Engineer: The binder covers an exposed strand, a neighbouring helix and nearby loops on a response regulator receiver domain-containing protein from Roseivirga pacifica.

The target sequence is: MNLKVYLPAFTIQLISPRVLNKMDKRILIVEDEGAIAENLCEQLALFGYSSCATAKSYQVAINQIHDFNPDLIILDIDLEGQLTGIDVARYINKNHARPFIYHSGNLEPEIYESALQTAPFAYLTKPALFTQLHQTIEKALS

The starting minibinder, 63 residues long, is: VKLRKLSRREAREIRREVRRIARAHNLEPGRVLVRTEQGVLIPARDPDTGELWVFAIEFKEAQ

Computed backbone of the complex, before any changes:
């Protein structure tokens, strides 16, 4: 059980290592803002997910699904170009079934419902708490 | 990237509590901070095993 400390302006949680199940897992971040994608990879590396790739568009995501062969895909909906993260999810379901998680700031109800129809492992709205994202990733990879 | 800024007072409180908890758990907190949209991650090493632990600091919203 990890320690949790509550203070007026912040909460501190001490998280134990989980090395054995993480080192071989590959995570693809599909996100059009490079700084956000790199930051997510840095966060994941702290928890032992050292194999992380990024894609800013549908076509690059499809290429990485083949070349990087991720175990888990994290999808923003709004991407560069005309195709979205939902289009990537449809490709995954049709061609390379893998768990995927949406991580999006898009709050449009019709888009949310379309995303859910692709059967994601989870849908997380930006900004997601790091502990929520971490726990969701662990569940998806287990 | 929407990272919350830390005041100097908040930074000092965070460092104080991290050091207190790290000492109680025989951990050496690092100087490197990874910022997140909701807080900060601070790695800490167990000097006996070399294993890496993480302090996850999550900022509270007003109220």
């Amino acid at each position: 059980m990890n320690l949790k400390v509550y203070l007026p302006a912040f909460t501190i949680q001490l998280i134990s290592p989980r090395v054995l199940n993480k080192m071989d897992k590959r995570i693809l971040i599909v996100e059009d803002e490079g700084a956000i994608a790199e930051n997510l990879c840095e966060q994941l590396a702290l928890f032992g997910y050292s194999s992380c790739a990024t894609a800013k568009s549908y076509q690059v995501a499809i290429n990485q699904i083949h070349d990087f062969n991720p175990d888990l895909i994290i999808l923003d909906i709004d991407l560069e170009g005309q195709l979205t993260g939902i289009d990537v999810a449809r490709y995954i379901n049709k061609n390379h079934a893998r768990p995927f998680i949406y991580h999006s700031g898009n709050l449009e109800p019709e888009i949310y419902e379309s995303a859910l129809q692709t059967a994601p492992f989870a849908y997380l709205t930006k900004p997601a708490l790091f502990t929520q994202l971490h726990q969701t990733i662990e569940k998806a990879l287990s | 990237v929407k990272l919350r800024k830390l005041s100097r007072r908040e930074a000092r409180e965070i460092r104080r509590e991290v050091r207190r908890i790290a000492r109680a758990h025989n951990l050496e907190p690092g100087r490197v901070l990874v910022r997140t949209e909701q807080g900060v991650l601070i790695p800490a090493r167990d000097p006996d095993t070399g294993e890496l632990w993480v302090f996850a600091i999550e900022f509270k919203e007003a109220q």

How do they fit together?

Analyst: Every structure and outcome here is computed, not measured. The binder's third strand pairs with the target backbone at Thr11, Gln13 and Ile15. Its helix covers hydrophobic side chains alongside, and its first strand meets the target helix around Gln43. Each variant makes substitutions in the baseline, the best binder so far.

Engineer: Binder Trp53 rests on target Leu14 through Pro17, while Val54 pairs with target Ile15 and touches Leu46 and Phe47. Is Trp53Val + Val54Met predicted to be the better binder?

Analyst: No, predicted worse, with no reliable placement on the target. Shrinking one side chain while lengthening its neighbour may disturb the strand pairing.

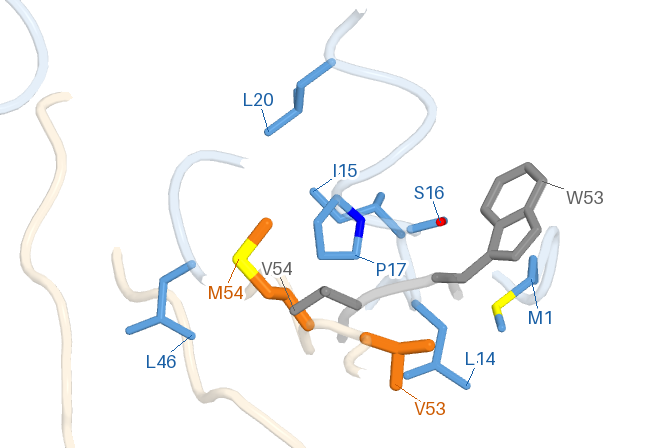
Trp53Val + Val54Met near target Leu14, Ile15, Pro17 and Leu46, with old side chains gray, new ones orange and target residues blue. These views use one predicted model apiece and draw its polar contacts as dashes; a bond that most other predictions lack is treated as absent in the text.

Engineer: Binder Ile14 touches target Phe10. Would Ile14Leu + Trp53Val likely compromise the hold?

Analyst: Unlikely; it probably stays about the same. Val53 only grazes the target, but the binder shifts and its Leu14 and Ile21 reach target Ile12, perhaps compensating for the lost ring. The baseline stays.

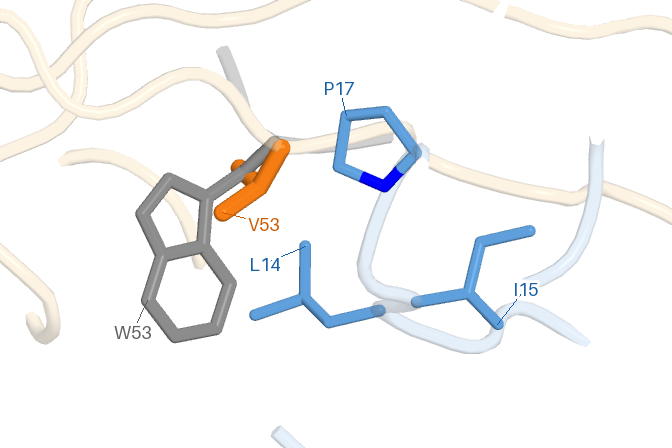
Trp53Val beside target Leu14, Ile15 and Pro17, with the old binder overlaid on the new pose.

Engineer: Trp53Leu + Val54Met replaces the pair lying along target Leu14 through Pro17. Is it predicted to strengthen or weaken binding?

Analyst: To weaken it, and no dependable pose emerges. Both variants containing Met54 fare badly, though neither separates it from the loss of tryptophan.

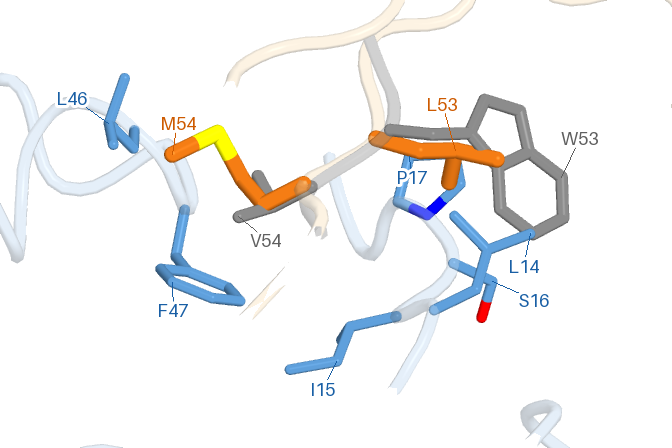
Trp53Leu + Val54Met overlaid on the earlier pose, near target Leu14 through Pro17, Leu46 and Phe47.

Engineer: Binder Gln38 lies against target Pro127 and Leu129, away from Trp53's patch around target Pro17. Does Gln38Asn + Trp53Tyr help, hurt or make no difference?

Analyst: It hurts predicted binding. Both substitutions preserve the general chemistry, but the placement is too uncertain for contacts to explain the loss.

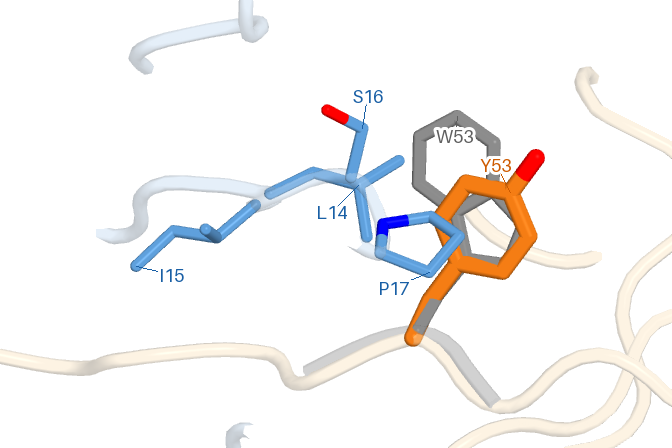
Trp53Tyr overlaid on the earlier pose, beside target Leu14 through Pro17.

Engineer: Binder His25 and Leu27 both touch target Leu14. Should His25Tyr + Leu27Tyr make a better binder?

Analyst: No, it is predicted worse and lacks a convincing pose. Two bulky phenol rings may crowd the space around that leucine.

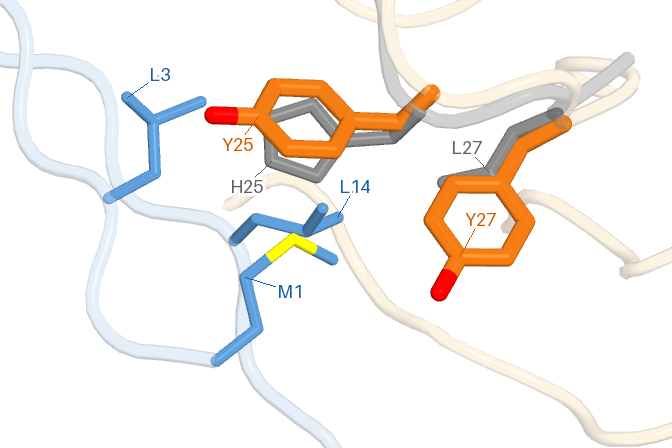
His25Tyr + Leu27Tyr near target Met1, Leu3 and Leu14.

Engineer: Binder Phe55 covers target Ile12 and Leu14, and Ala56 pairs with target Gln13. Would Phe55Met + Ala56Thr likely loosen the hold?

Analyst: Yes, that is the prediction, and the new contacts are uncertain. Losing a flat ring or adding a branched side chain could spoil the central strand's fit.

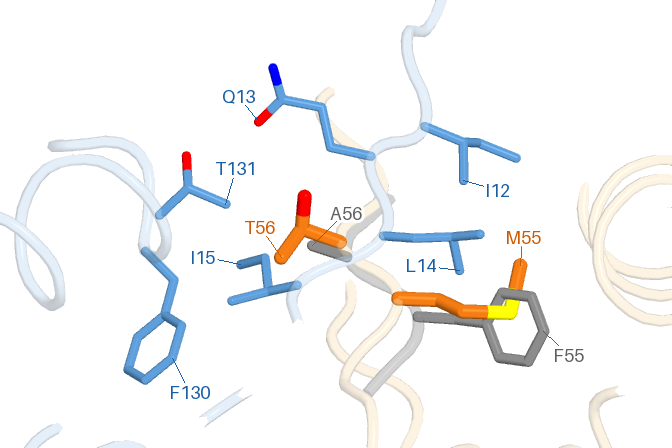
Phe55Met + Ala56Thr near target Ile12, Gln13, Leu14 and Phe130.

Engineer: Gln38Gly removes the side chain touching target Pro127 and Leu129. Is binding expected to strengthen or weaken?

Analyst: It is expected to strengthen, making this the baseline. Gly38 only brushes target Leu129, but binder Glu37 gains hydrogen bonds to target His103 and the Ala128 backbone. In this setting, a more flexible loop may let the glutamate reach them.

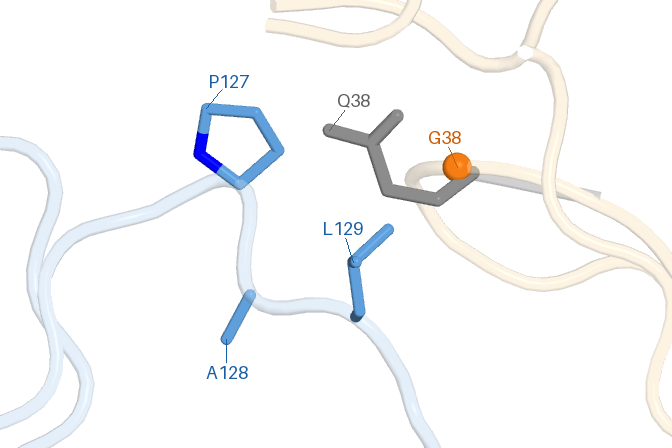
Gln38Gly beside target Pro127, Ala128 and Leu129.

Engineer: Binder Leu33 has no consistent contact, while Thr36 touches target Gln43 and Phe130. How does Leu33Lys + Thr36Asn rate: helpful, harmful or neutral?

Analyst: Helpful in the prediction, so both carry forward. Lys33 meets target Leu46, and binder Asn36 and Val34 lie against target Phe130. That packing, perhaps using lysine's long hydrocarbon stem, may outweigh losing Glu37's new hydrogen bonds and Val54's contact with target Phe47.

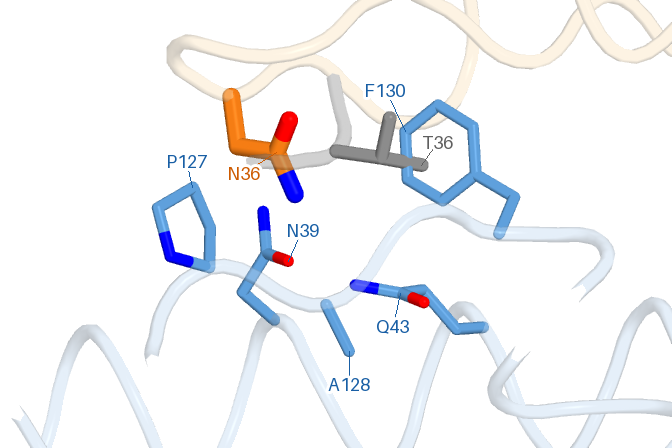
Thr36Asn among target Asn39, Gln43 and Phe130.

Engineer: Binder Val54 still pairs with target Ile15 and touches Leu46. Is Val54Ile predicted to bind better?

Analyst: No, predicted comparable, so valine stays. Isoleucine keeps those contacts and reaches target Phe47, suggesting room for a slightly larger branched side chain without any clear benefit.

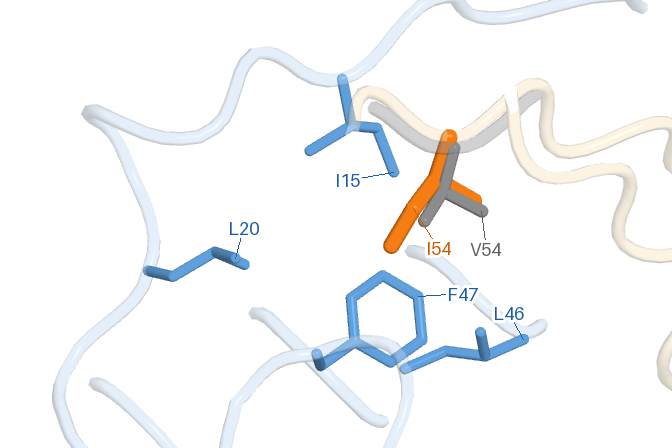
Val54Ile near target Ile15, Leu20, Leu46 and Phe47.

Engineer: Binder Val40 skims target Phe130, and Trp53 covers target Leu14, Ser16 and Pro17. Would Val40Leu + Trp53Val likely compromise the hold?

Analyst: Yes, the predicted loss is large, with no trustworthy pose. Val53 is tolerated alongside Ile14Leu, so the cause could be Leu40, the missing compensation or the changed baseline.

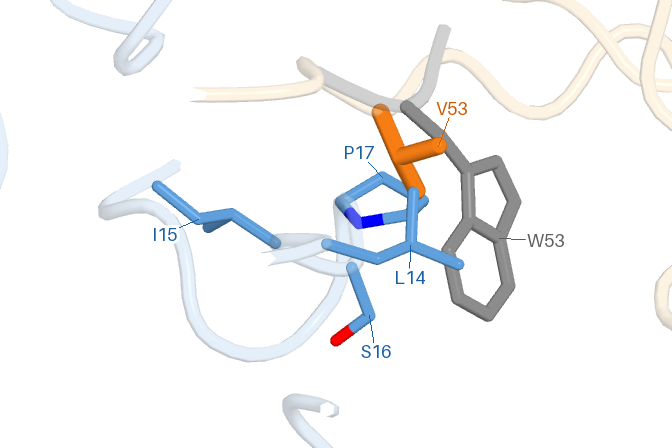
Trp53Val overlaid on the earlier pose, beside target Leu14 through Pro17.

Engineer: Binder Arg4 grazes target Ala9, and Leu52 grazes target Pro17 and Leu46. Should Arg4Tyr + Leu52Lys strengthen or weaken binding?

Analyst: Neither; predicted binding stays about the same, and the baseline stands. Tyr4 finds no lasting partner, and Lys52 only brushes target Pro17 and Leu20. Both positions appear peripheral.

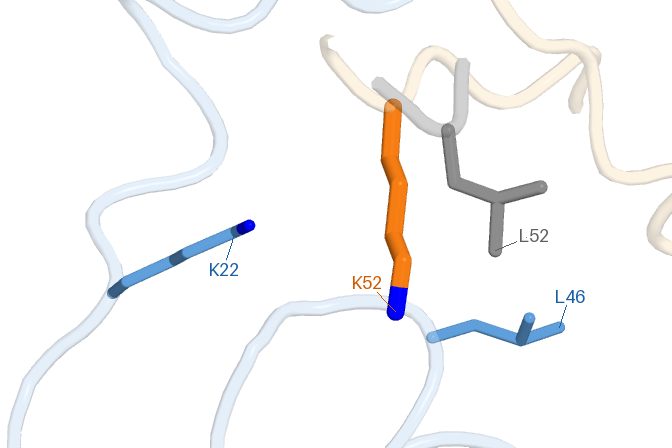
Leu52Lys with target Lys22 and Leu46.

Engineer: Binder Val34 touches target Glu42, Gln43 and Phe130. Binder Lys60 lies along target Pro8 through Phe10, hydrogen bonding to the Leu7 and Ala9 backbones. Does Val34Gln + Lys60Tyr help, hurt or do neither?

Analyst: It hurts predicted binding greatly. Gln34 hydrogen bonds to target Glu42 but leaves Phe130. Tyr60 keeps the bond to target Ala9 and touches Thr11, but loses Leu7, Pro8 and Phe10. Either loss could be responsible, and the added hydrogen bond evidently does not compensate.

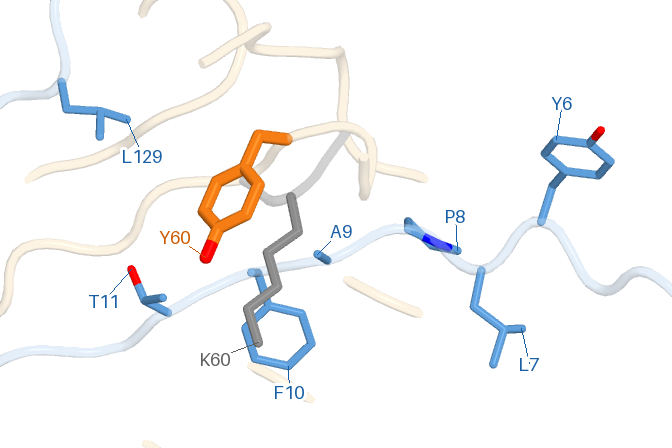
Lys60Tyr beside target Tyr6 through Thr11 and Leu129.

Engineer: Binder Gly38 now has no stable contact, and Ile57 touches target Phe10 and Ile12. Is Gly38Gln + Ile57Val predicted to be the better binder?

Analyst: Yes, predicted better, and it becomes the baseline. Val57 keeps the same partners, while the restored Gln38 meets target Pro127 and Leu129 and hydrogen bonds to the Pro127 backbone. Glycine's advantage may have lapsed with Glu37's hydrogen bonds, though Val57 could also account for the gain.

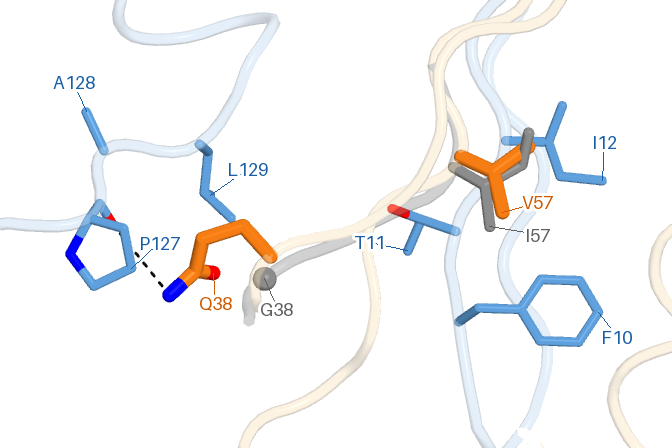
Gly38Gln + Ile57Val near target Phe10, Ile12, Pro127 and Leu129.

Engineer: Binder Asn36 hydrogen bonds to target Asn39 and touches Phe130, while Val54 pairs with target Ile15. Would Asn36Leu + Val54Pro likely loosen the hold?

Analyst: Yes, severely in the prediction, leaving no credible pose. Proline lacks the backbone amide hydrogen used in strand pairing, and leucine's side chain cannot hydrogen bond, so both are plausible causes.

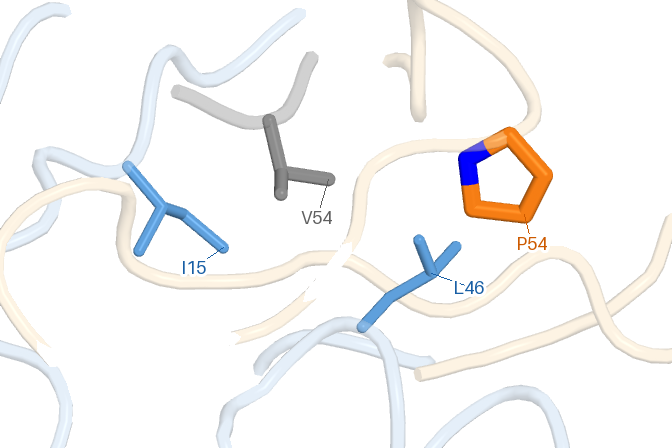
Val54Pro overlaid on the earlier pose, beside target Ile15 and Leu46.

Engineer: Binder Leu3 has no regular partner, and Leu52 just skims target Pro17. Is Leu3Thr + Leu52Glu predicted to strengthen or weaken binding?

Analyst: To strengthen it, so both join the baseline. Neither gains a contact, although binder Val1 now meets target Asn39 and binder Gln63 hydrogen bonds to target Thr11. Polar residues may suit these margins, but their own contacts do not explain the gain.

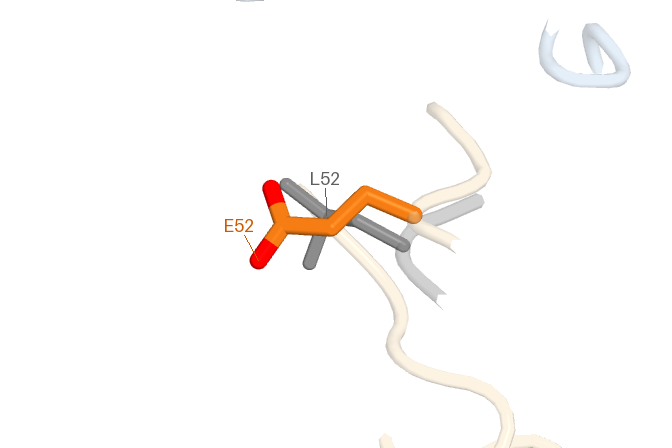
Leu52Glu, with no target residue near enough to be drawn.

Engineer: Binder Trp53 still covers target Leu14, Ser16 and Pro17. How does Trp53Tyr alone rate: helpful, harmful or neutral?

Analyst: Predicted neutral, so tryptophan stays. Tyrosine keeps those partners and adds target Met1, suggesting another aromatic ring can serve. That casts suspicion on Asn38 in the earlier pairing, although the baseline differs.

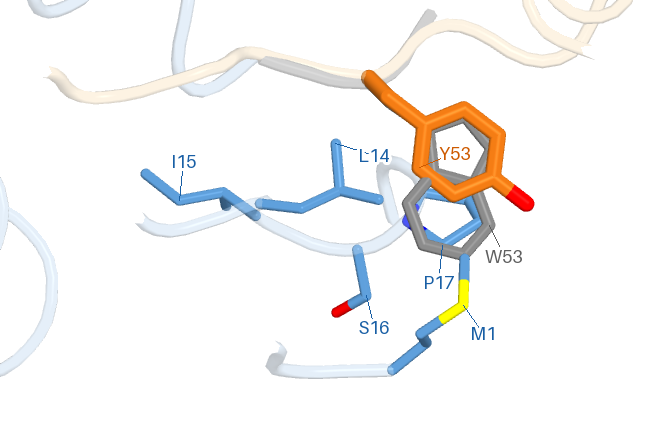
Trp53Tyr near target Met1 and Leu14 through Pro17.

Engineer: Binder Leu27 touches target Leu14, and Glu52 brushes target Pro17. Should Leu27Met + Glu52Val bind better?

Analyst: No, it is predicted comparable and is not kept. Both new residues retain those contacts, though binder His25 leaves target Leu14 and binder Gln38 leaves target Ala128. Flexible methionine seems an adequate replacement for leucine, and the charge at 52 appears dispensable.

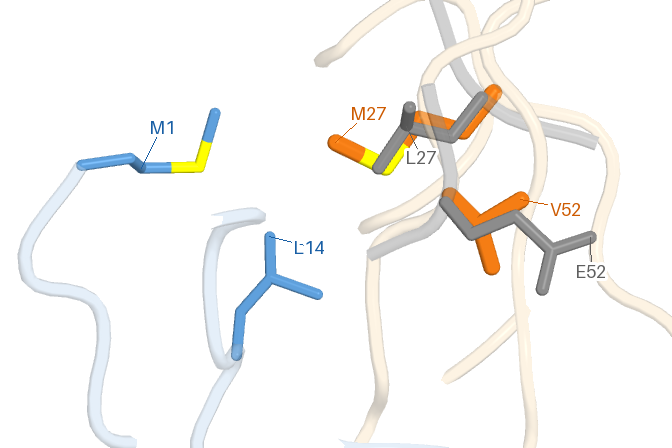
Leu27Met + Glu52Val with target Met1 and Leu14.

Engineer: Binder Ile14 touches target Phe10, and Val34 sits against target Glu42, Gln43 and Leu46. Would Ile14Val + Val34Glu likely compromise the hold?

Analyst: Yes, it is predicted far worse. Val14 still touches target Phe10, but Glu34 loses target Leu46 and puts a negative charge beside Glu42. Binder Arg35 also loses its backbone hydrogen bond to target Asn39. Repulsion and lost packing are likely causes, though Val14 may contribute.

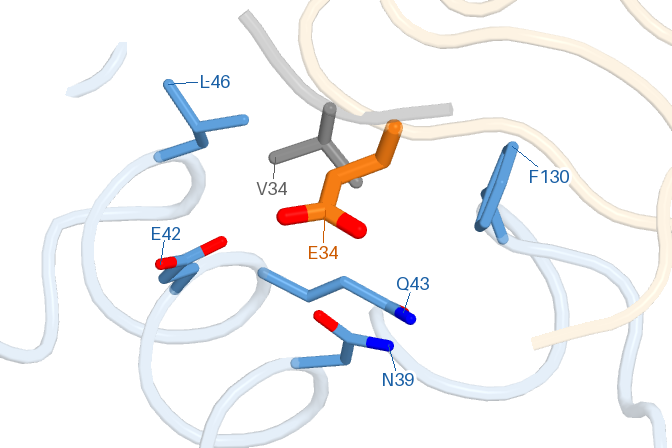
Val34Glu among target Asn39, Glu42, Gln43, Leu46 and Phe130.

Engineer: Which design comes out best overall?

Analyst: The one carrying Leu3Thr + Leu33Lys + Thr36Asn + Leu52Glu + Ile57Val, with Gln38 restored. It is predicted to bind far better than the start, and its modelled interface is confident.

Its sequence is: VKTRKLSRREAREIRREVRRIARAHNLEPGRVKVRNEQGVLIPARDPDTGEEWVFAVEFKEAQ

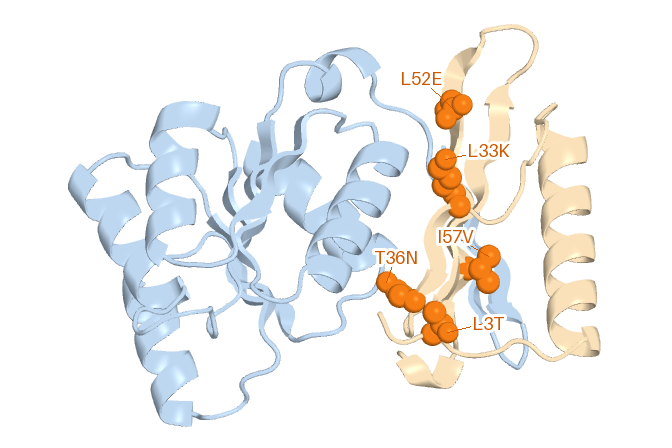
The whole final complex, with the target pale blue, the binder pale orange and side chains that differ from the start as orange spheres.

Engineer: What does this target want from a binder?

Analyst: The predictions favor a strand whose positions 54, 56, 58 and 60 pair with the backbones of target Ile15, Gln13, Thr11 and Ala9. Along it, they favor tryptophan or tyrosine at 53, valine or isoleucine at 54, and keeping Phe55, Ala56, Val57 and Lys60. Hydrophobic side chains at binder positions 14, 21 and 27 cover target Phe10, Val5 and Leu14.

Against the target helix, they favor binder Lys33, a small nonpolar residue at 34 and Asn36, with Gln38 reaching the target's Pro127 loop. Peripheral binder positions 3 and 52 accept polar residues.

They disfavor proline in the pairing strand, methionine at 54, paired tyrosines at 25 and 27, and glutamine or glutamate at 34, facing target Glu42. Each of those warnings comes from combined substitutions, so the individual blame remains an inference.